The binder in this study, an antibody Fv, covered a surface with two distinct parts. One was a helical face displaying proline, histidine and tyrosine rings, and the other was a neighbouring loop where aromatic residues ran into a pair of aspartates. That surface belonged to a hemerythrin-like domain-containing protein from Cyanophyceae. Every structure was computed rather than measured, and each effect on binding was a judgement drawn from how a structure predictor rated the interface.

Target sequence: MSFDMYSGNLHDAIHPHEEYLLAIAANAPKKYPELTALRDRFYDDPRISVEQCDALLHELIDLLSDHVNKNDIISVNLISRLLSFFSLARRSDRAIVCKSD

Starting design: VH: DVQLQESGPSLVKPSQTLSLTCSVTGDSISSGAWSWIRKFPGNRLEYMGFVSSNRSTYYNPSLKSRISITRDTSKNQYYLDLNSVTTEDTATYYCANGFLEYWGQGTLVTVSA VL: DIVLTQSPATLSVTPGNSVSLSCRASQSIFKALHWYQQKSHESPRLLIKYANILASGIPSRFSGSGSGTDFTLSINSVETEDFGMYFCQQHYNKPWTFGGGTKLEIK

Backbone model:
Amino acid sequence: MSFDMYSGNLHDAIHPHEEYLLAIAANAPKKYPELTALRDRFYDDPRISVEQCDALLHELIDLLSDHVNKNDIISVNLISRLLSFFSLARRSDRAIVCKSD
Amino acid sequence: DVQLQESGPSLVKPSQTLSLTCSVTGDSISSGAWSWIRKFPGNRLEYMGFVSSNRSTYYNPSLKSRISITRDTSKNQYYLDLNSVTTEDTATYYCANGFLEYWGQGTLVTVSA
Amino acid sequence: DIVLTQSPATLSVTPGNSVSLSCRASQSIFKALHWYQQKSHESPRLLIKYANILASGIPSRFSGSGSGTDFTLSINSVETEDFGMYFCQQHYNKPWTFGGGTKLEIK
């Protein structure tokens, strides 16, 4: 079961073993308010607006920097993959549709 | 501070429906998933299911069609209905949020004739 | 269903000593394993999420480790308020399941 994200034909997912990243962000909700909000709505089939996508990109860049400094390769690869998805989705100027299965 | 509190009867007869209420303060149930868990005598915990803000539900297959979890956002409450109970449904029932980070105090429900 | 087997069932310890509690999963759950403490007449309290992430407000004497099938909760220098039940829980596949618990008691 995964958390699927769609922007037109573009797709990525947060798989069960990847969910820990959102839990890390939620331990610092003032630093990562949009990642925390996404986690709070995880089972709600949320939509991510263009404005929320911009904020998530900023937060993911900050989160990436922290994990590069910690030499956490697994998390760095995951954050980088998500950054790629949100960056491409942002260019299409439409909301991201999420499905939790 | 998110707080959850269970309420309902402490004694239910076999074959009846067990109905419990979870009252939530400090957060709105209009967002997120809201869960029920029970703890049997002997310390065995069982995840029962959740209801999400879009009224989607998940129910443990062990409970099949006996369980219903619903919500009333205007009261900031959500509910458990467990049909056709037996003495094996005697347990302490907890409500909790979707990631099981915030739990109610628990309420003991005894099923006995 | 994913079965979580906790051992030992009961662990007696003198305050000040350190202990480790085991949780073994019937299949790989990666790091999707959480630890809870439950004292008598209280609700469960989240201690560790995703095998090794300390939950907010939990003392640093608690730590978790493991991935795959074998997980450990460690308590460094047990304090008197730490006695009670400890449960592991998996959030990898539904239905989400709990271990049978380990009772931590005073020696």

Heavy-chain residues carry the prefix H:, light-chain residues L:, and target residues no prefix. Numbering runs sequentially along each chain and follows no antibody scheme.

At the start, the light chain lay along the helical face, from Pro16 to Asn27. The heavy chain met Arg39 and the loop from Phe42 to Asp45, and side chains from both chains gathered around Tyr43.

## Trial 1: H:Ser56 and L:Tyr92

With arginine in place of H:Ser56 and leucine in place of L:Tyr92, predicted binding was stronger, and this variant became the working design.

The serine, in CDR-H2, had made no lasting contact. The long, positive arginine reached Asp45, packed against it and formed a salt bridge, while also hydrogen bonding to the backbone of Ser100. In CDR-L3, the tyrosine had rested on Pro16, whereas leucine touched both Pro16 and His17. Some contacts elsewhere disappeared, including the hydrogen bonds from L:Tyr50 to Glu19 and from L:His91 to Tyr43. Either edit could have outweighed those losses, and the trial did not separate them.

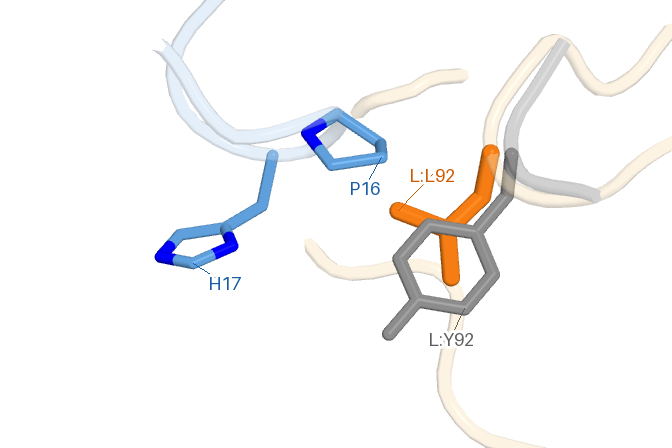
Leucine in place of L:Tyr92 beside Pro16 and His17, with the old side chain gray, the new one orange and target residues blue. These views use one predicted model apiece and draw its polar contacts as dashes; only those that persist from model to model count as bonds in the text.

## Trial 2: H:Asn54, H:Arg55 and H:Phe99

Next came lysine in place of H:Asn54, aspartate in place of H:Arg55 and arginine in place of H:Phe99. The trio came out ahead in the prediction and was carried forward.

Where asparagine had leaned on Asp44, lysine formed a salt bridge with Asp45. Position 55 had no steady contact before or after. In CDR-H3, phenylalanine had packed on Arg39, Phe42 and Tyr43. Its replacement kept to Arg39, packing against it and hydrogen bonding to its backbone, although this brought like charges together. Meanwhile H:Phe50 and H:Ser52 let go of Tyr43, H:Ser53 settled against Asp44, and L:Ile53 picked up Ala23. The design had traded some aromatic packing for polar contacts, but no single edit could take the credit.

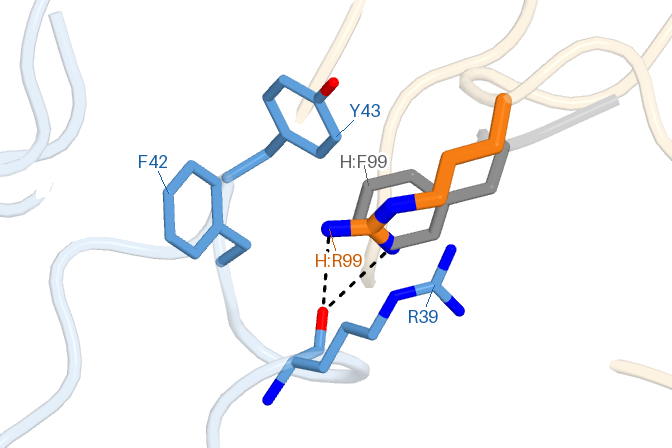
Arginine in place of H:Phe99, shown with Arg39, Phe42 and Tyr43.

## Trial 3: L:Phe30

Methionine in place of L:Phe30 made the modelled interaction much weaker, so the working design stayed as it was.

Both side chains packed on His17 from CDR-L1, and nearby L:Ile53 merely exchanged Ala23 for Tyr20. Those contacts hardly explained so large a drop. One possibility was that a flat, rigid ring fitted against the histidine better than a flexible chain did.

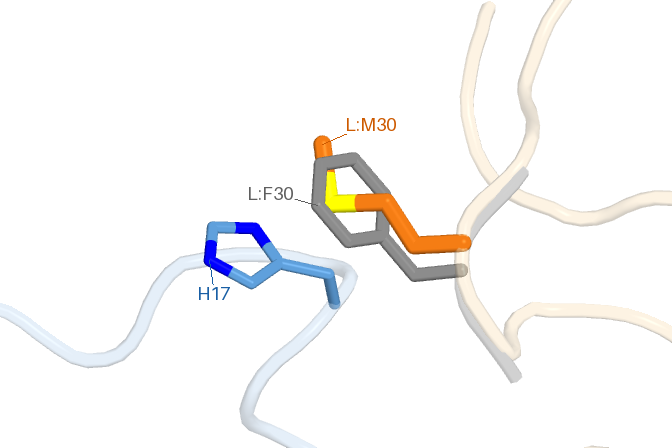
Methionine in place of L:Phe30, next to His17.

## Trial 4: L:Tyr50

A variant with glutamine in place of L:Tyr50 fell far behind in the prediction and was dropped.

This CDR-L2 tyrosine had spread across Glu19, Tyr20 and Ala23, in the middle of the helical face. With glutamine, the binder could not be placed reliably, so there were no new contacts to interpret. A narrower, more polar side chain probably could not replace the ring's broad packing surface.

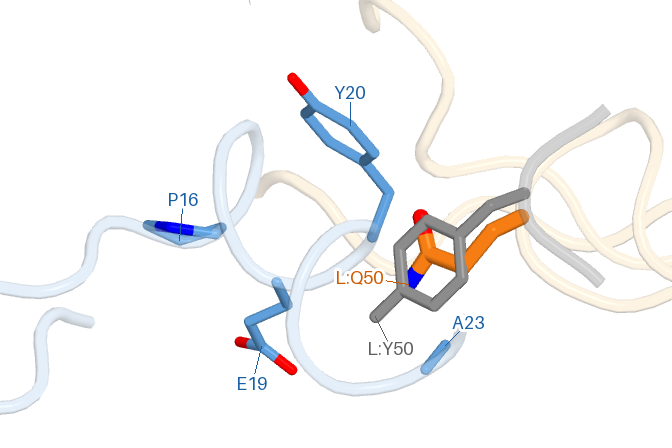
Glutamine in place of L:Tyr50, shown with Pro16, Glu19, Tyr20 and Ala23.

## Trial 5: L:Phe30

Tyrosine in place of L:Phe30 left predicted binding about the same, and phenylalanine was retained.

Tyrosine packed on His17 as phenylalanine had, and its hydroxyl brought no new hydrogen bond. Set beside the methionine result, this suggested that the aromatic ring was the useful feature.

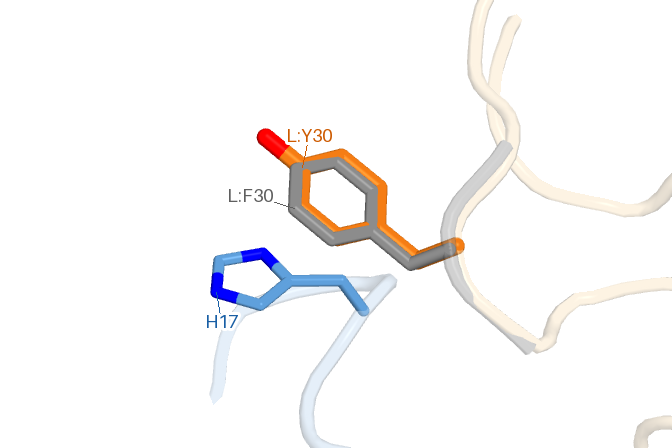
Tyrosine in place of L:Phe30, next to His17.

## Trial 6: H:Ser31

With threonine in place of H:Ser31, the design was roughly level by the score, and the edit was not kept.

The serine in CDR-H1 had only grazed Asp44. Threonine, larger by a methyl group, packed against it, and elsewhere L:Lys94 formed a salt bridge with the target's Asp101. Here, extra contacts did not translate into a better prediction.

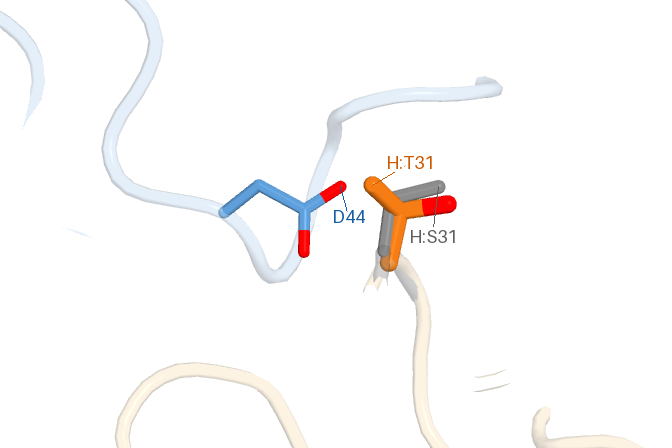
Threonine in place of H:Ser31, beside Asp44.

## Trial 7: L:Leu92

Predicted binding was weaker with phenylalanine in place of L:Leu92, so leucine stayed.

Leucine had touched both Pro16 and His17. Phenylalanine kept only His17, and L:Ile53 lost its contact with Ala23. A compact, branched side chain seemed to fit this spot better than a bulky ring, even though a ring suited L:Phe30 against the same histidine.

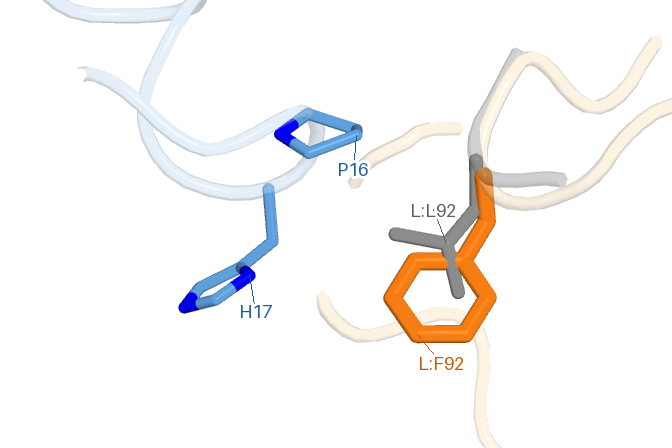
Phenylalanine in place of L:Leu92, shown with Pro16 and His17.

## Trial 8: H:Lys54 and H:Arg56

Asparagine in place of H:Lys54 and serine in place of H:Arg56 restored the starting residues at both positions. The variant was far inferior by the score and was set aside.

Lysine and arginine had each formed a salt bridge with Asp45, whereas neither shorter, neutral residue held any steady contact. L:Ile53 again slipped off Ala23. The result pointed to the value of positive charge that could reach Asp45, without showing which of the pair mattered more.

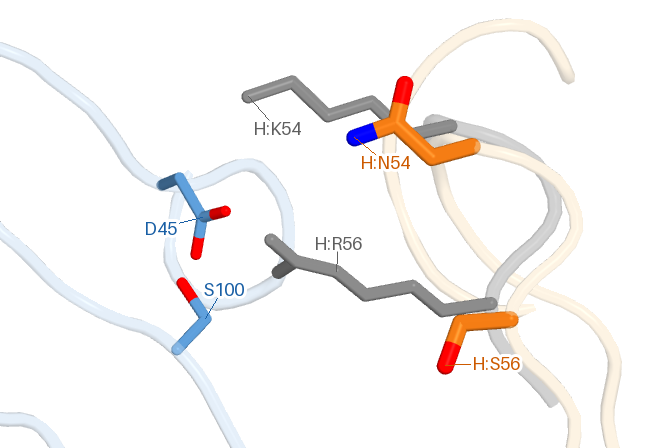
Asparagine in place of H:Lys54 and serine in place of H:Arg56, shown with Asp45 and Ser100.

## Trial 9: L:Lys31

The modelled interaction got stronger with leucine in place of L:Lys31, and the edit joined the working design.

The lysine in CDR-L1 had found no stable partner, while leucine packed on Tyr20. Since this was the only edit, the gain belonged to it. The likely reason was that a nonpolar side chain could cover the tyrosine ring without the cost of taking a charge out of water.

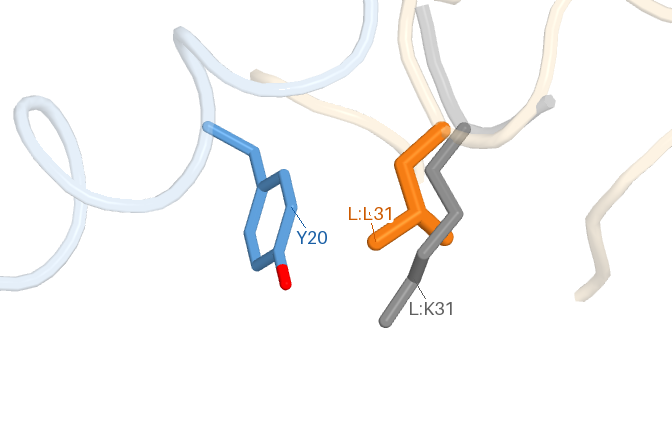
Leucine in place of L:Lys31, beside Tyr20.

## Trial 10: L:Asn52 and L:Leu92

Aspartate in place of L:Asn52, together with tyrosine in place of L:Leu92, came out far behind in the prediction. Neither was adopted.

Position 52, in CDR-L2, made no steady contact in either form, and tyrosine touched Pro16 and His17 just as leucine had. The contacts therefore left the loss unexplained. A poorer fit for a ring at position 92 would have agreed with the phenylalanine result, but the new negative charge might also have contributed.

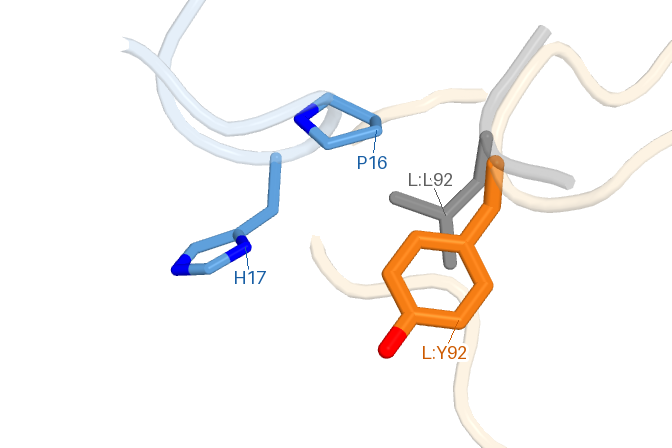
Tyrosine in place of L:Leu92, shown with Pro16 and His17.

## Trial 11: L:Phe30, L:Tyr50 and L:Trp96

This trial combined tyrosine in place of L:Phe30, threonine in place of L:Tyr50 and lysine in place of L:Trp96. Predicted binding was much weaker, and the working design stood.

No trustworthy arrangement of the complex emerged. Previously, the phenylalanine had packed on His17, the tyrosine had covered Glu19, Tyr20 and Ala23, and the CDR-L3 tryptophan had just brushed Tyr43. Tyrosine at position 30 had been tolerated alone, so suspicion fell on the other edits. Losing the ring at position 50 echoed the glutamine trial, though removing a large tryptophan could have done its own damage.

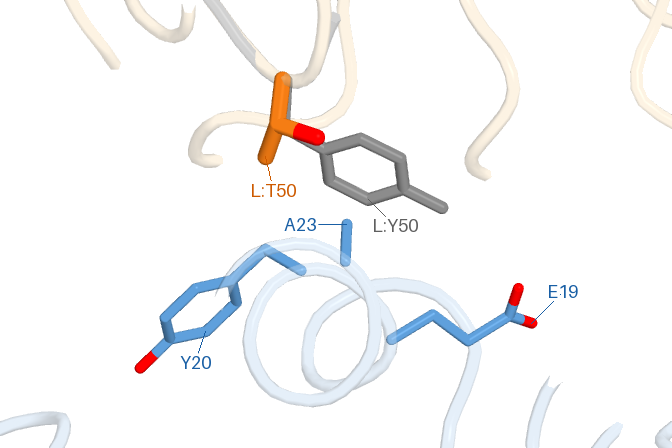
Threonine in place of L:Tyr50 near Glu19, Tyr20 and Ala23, with the variant laid onto the earlier design's pose.

## Trial 12: H:Ser31

Arginine in place of H:Ser31 left the modelled interaction essentially unchanged, and serine remained.

Like serine, arginine only skimmed Asp44, and it formed no salt bridge. Being near an acidic residue was apparently not enough for a positive charge to help. With threonine also neutral, this position looked tolerant.

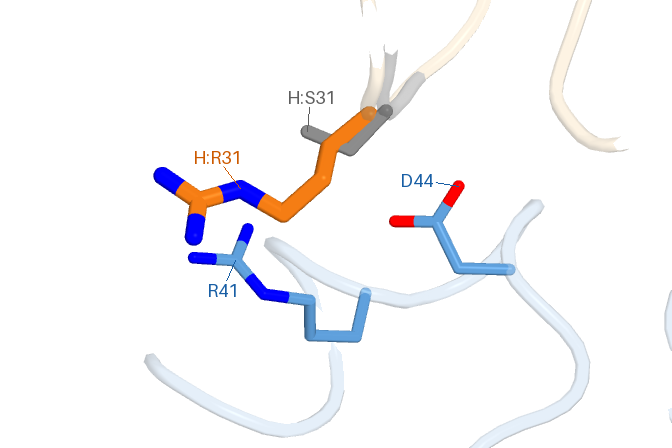
Arginine in place of H:Ser31, shown with the target's Arg41 and Asp44.

## Trial 13: H:Gly32, H:Arg56 and L:Phe30

With leucine in place of each of H:Gly32, H:Arg56 and L:Phe30, the variant was far inferior by the score and went no further.

The prediction could not settle on a convincing complex. The glycine in CDR-H1 had made a backbone hydrogen bond to Asp44, an approach that a side chain might obstruct. The arginine had paired with Asp45, which leucine could not do, and the phenylalanine had laid its ring on His17. Any of these changes could have been responsible.

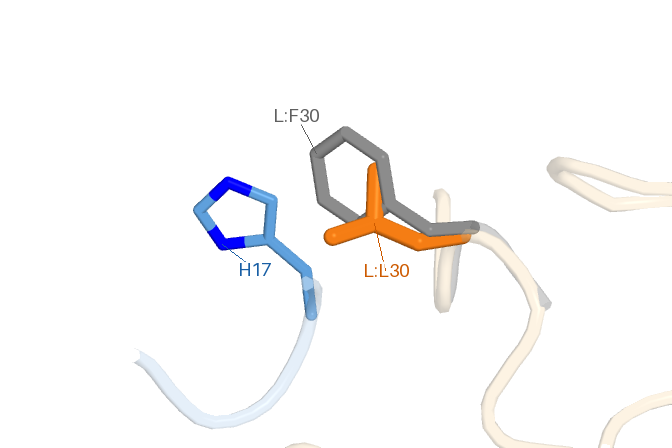
Leucine in place of L:Phe30 near His17, with the variant superimposed on the earlier design's pose.

## Trial 14: L:Ala32

Asparagine in place of L:Ala32 came out ahead in the prediction and entered the working design.

The small alanine in CDR-L1 had made no consistent contact. Asparagine reached the backbone of Pro16 and formed a hydrogen bond. Proline has no backbone hydrogen to donate, but its carbonyl can accept one from a side-chain amide, and this added bond plausibly accounted for the gain.

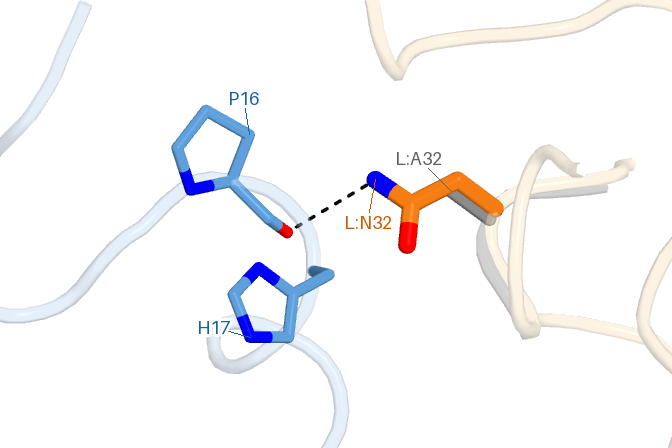
Asparagine in place of L:Ala32, shown with Pro16 and His17.

## Trial 15: H:Arg99

Methionine in place of H:Arg99 weakened predicted binding, so arginine was kept.

Methionine still packed on Arg39 and removed the meeting of like charges, but it gave up the hydrogen bond to that residue's backbone. The bond seemed to be worth more than the repulsion cost.

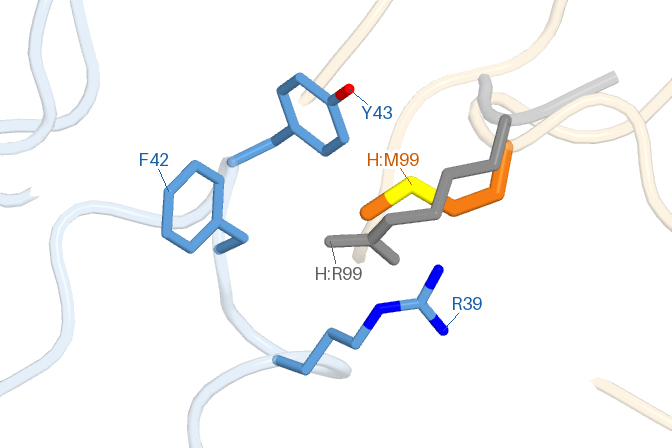
Methionine in place of H:Arg99, shown with Arg39, Phe42 and Tyr43.

## The design and its target

The best design overall was the one from trial 14, which was far superior to the start by the score and had a confidently predicted interface. It carried H:Lys54, H:Asp55, H:Arg56, H:Arg99, L:Leu31, L:Asn32 and L:Leu92.

Final design: VH: DVQLQESGPSLVKPSQTLSLTCSVTGDSISSGAWSWIRKFPGNRLEYMGFVSSKDRTYYNPSLKSRISITRDTSKNQYYLDLNSVTTEDTATYYCANGRLEYWGQGTLVTVSA VL: DIVLTQSPATLSVTPGNSVSLSCRASQSIFLNLHWYQQKSHESPRLLIKYANILASGIPSRFSGSGSGTDFTLSINSVETEDFGMYFCQQHLNKPWTFGGGTKLEIK

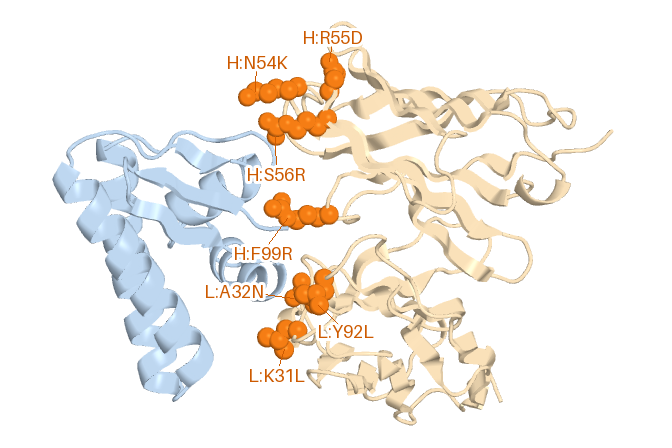
The whole final complex, with the target pale blue, the binder pale orange and side chains that differ from the start as orange spheres.

On the helical face, the predictions favored well-fitted packing: an aromatic ring at L:30 against His17, tyrosine at L:50 across Glu19, Tyr20 and Ala23, leucine at L:31 on Tyr20, and leucine at L:92 on Pro16 and His17. Asparagine at L:32 added a hydrogen bond to the Pro16 backbone.

Around the loop, they favored long, positive side chains at H:54 and H:56 for Asp45, and arginine over methionine at H:99 for the Arg39 backbone. H:Gly32 and H:Ser53 held Asp44, though neither was tested alone, while the edits at H:31 made little difference.

The changes to avoid, by these predictions, were removing the ring at L:30 or L:50, putting a bulky ring at L:92, and stripping away the positive pair facing Asp45.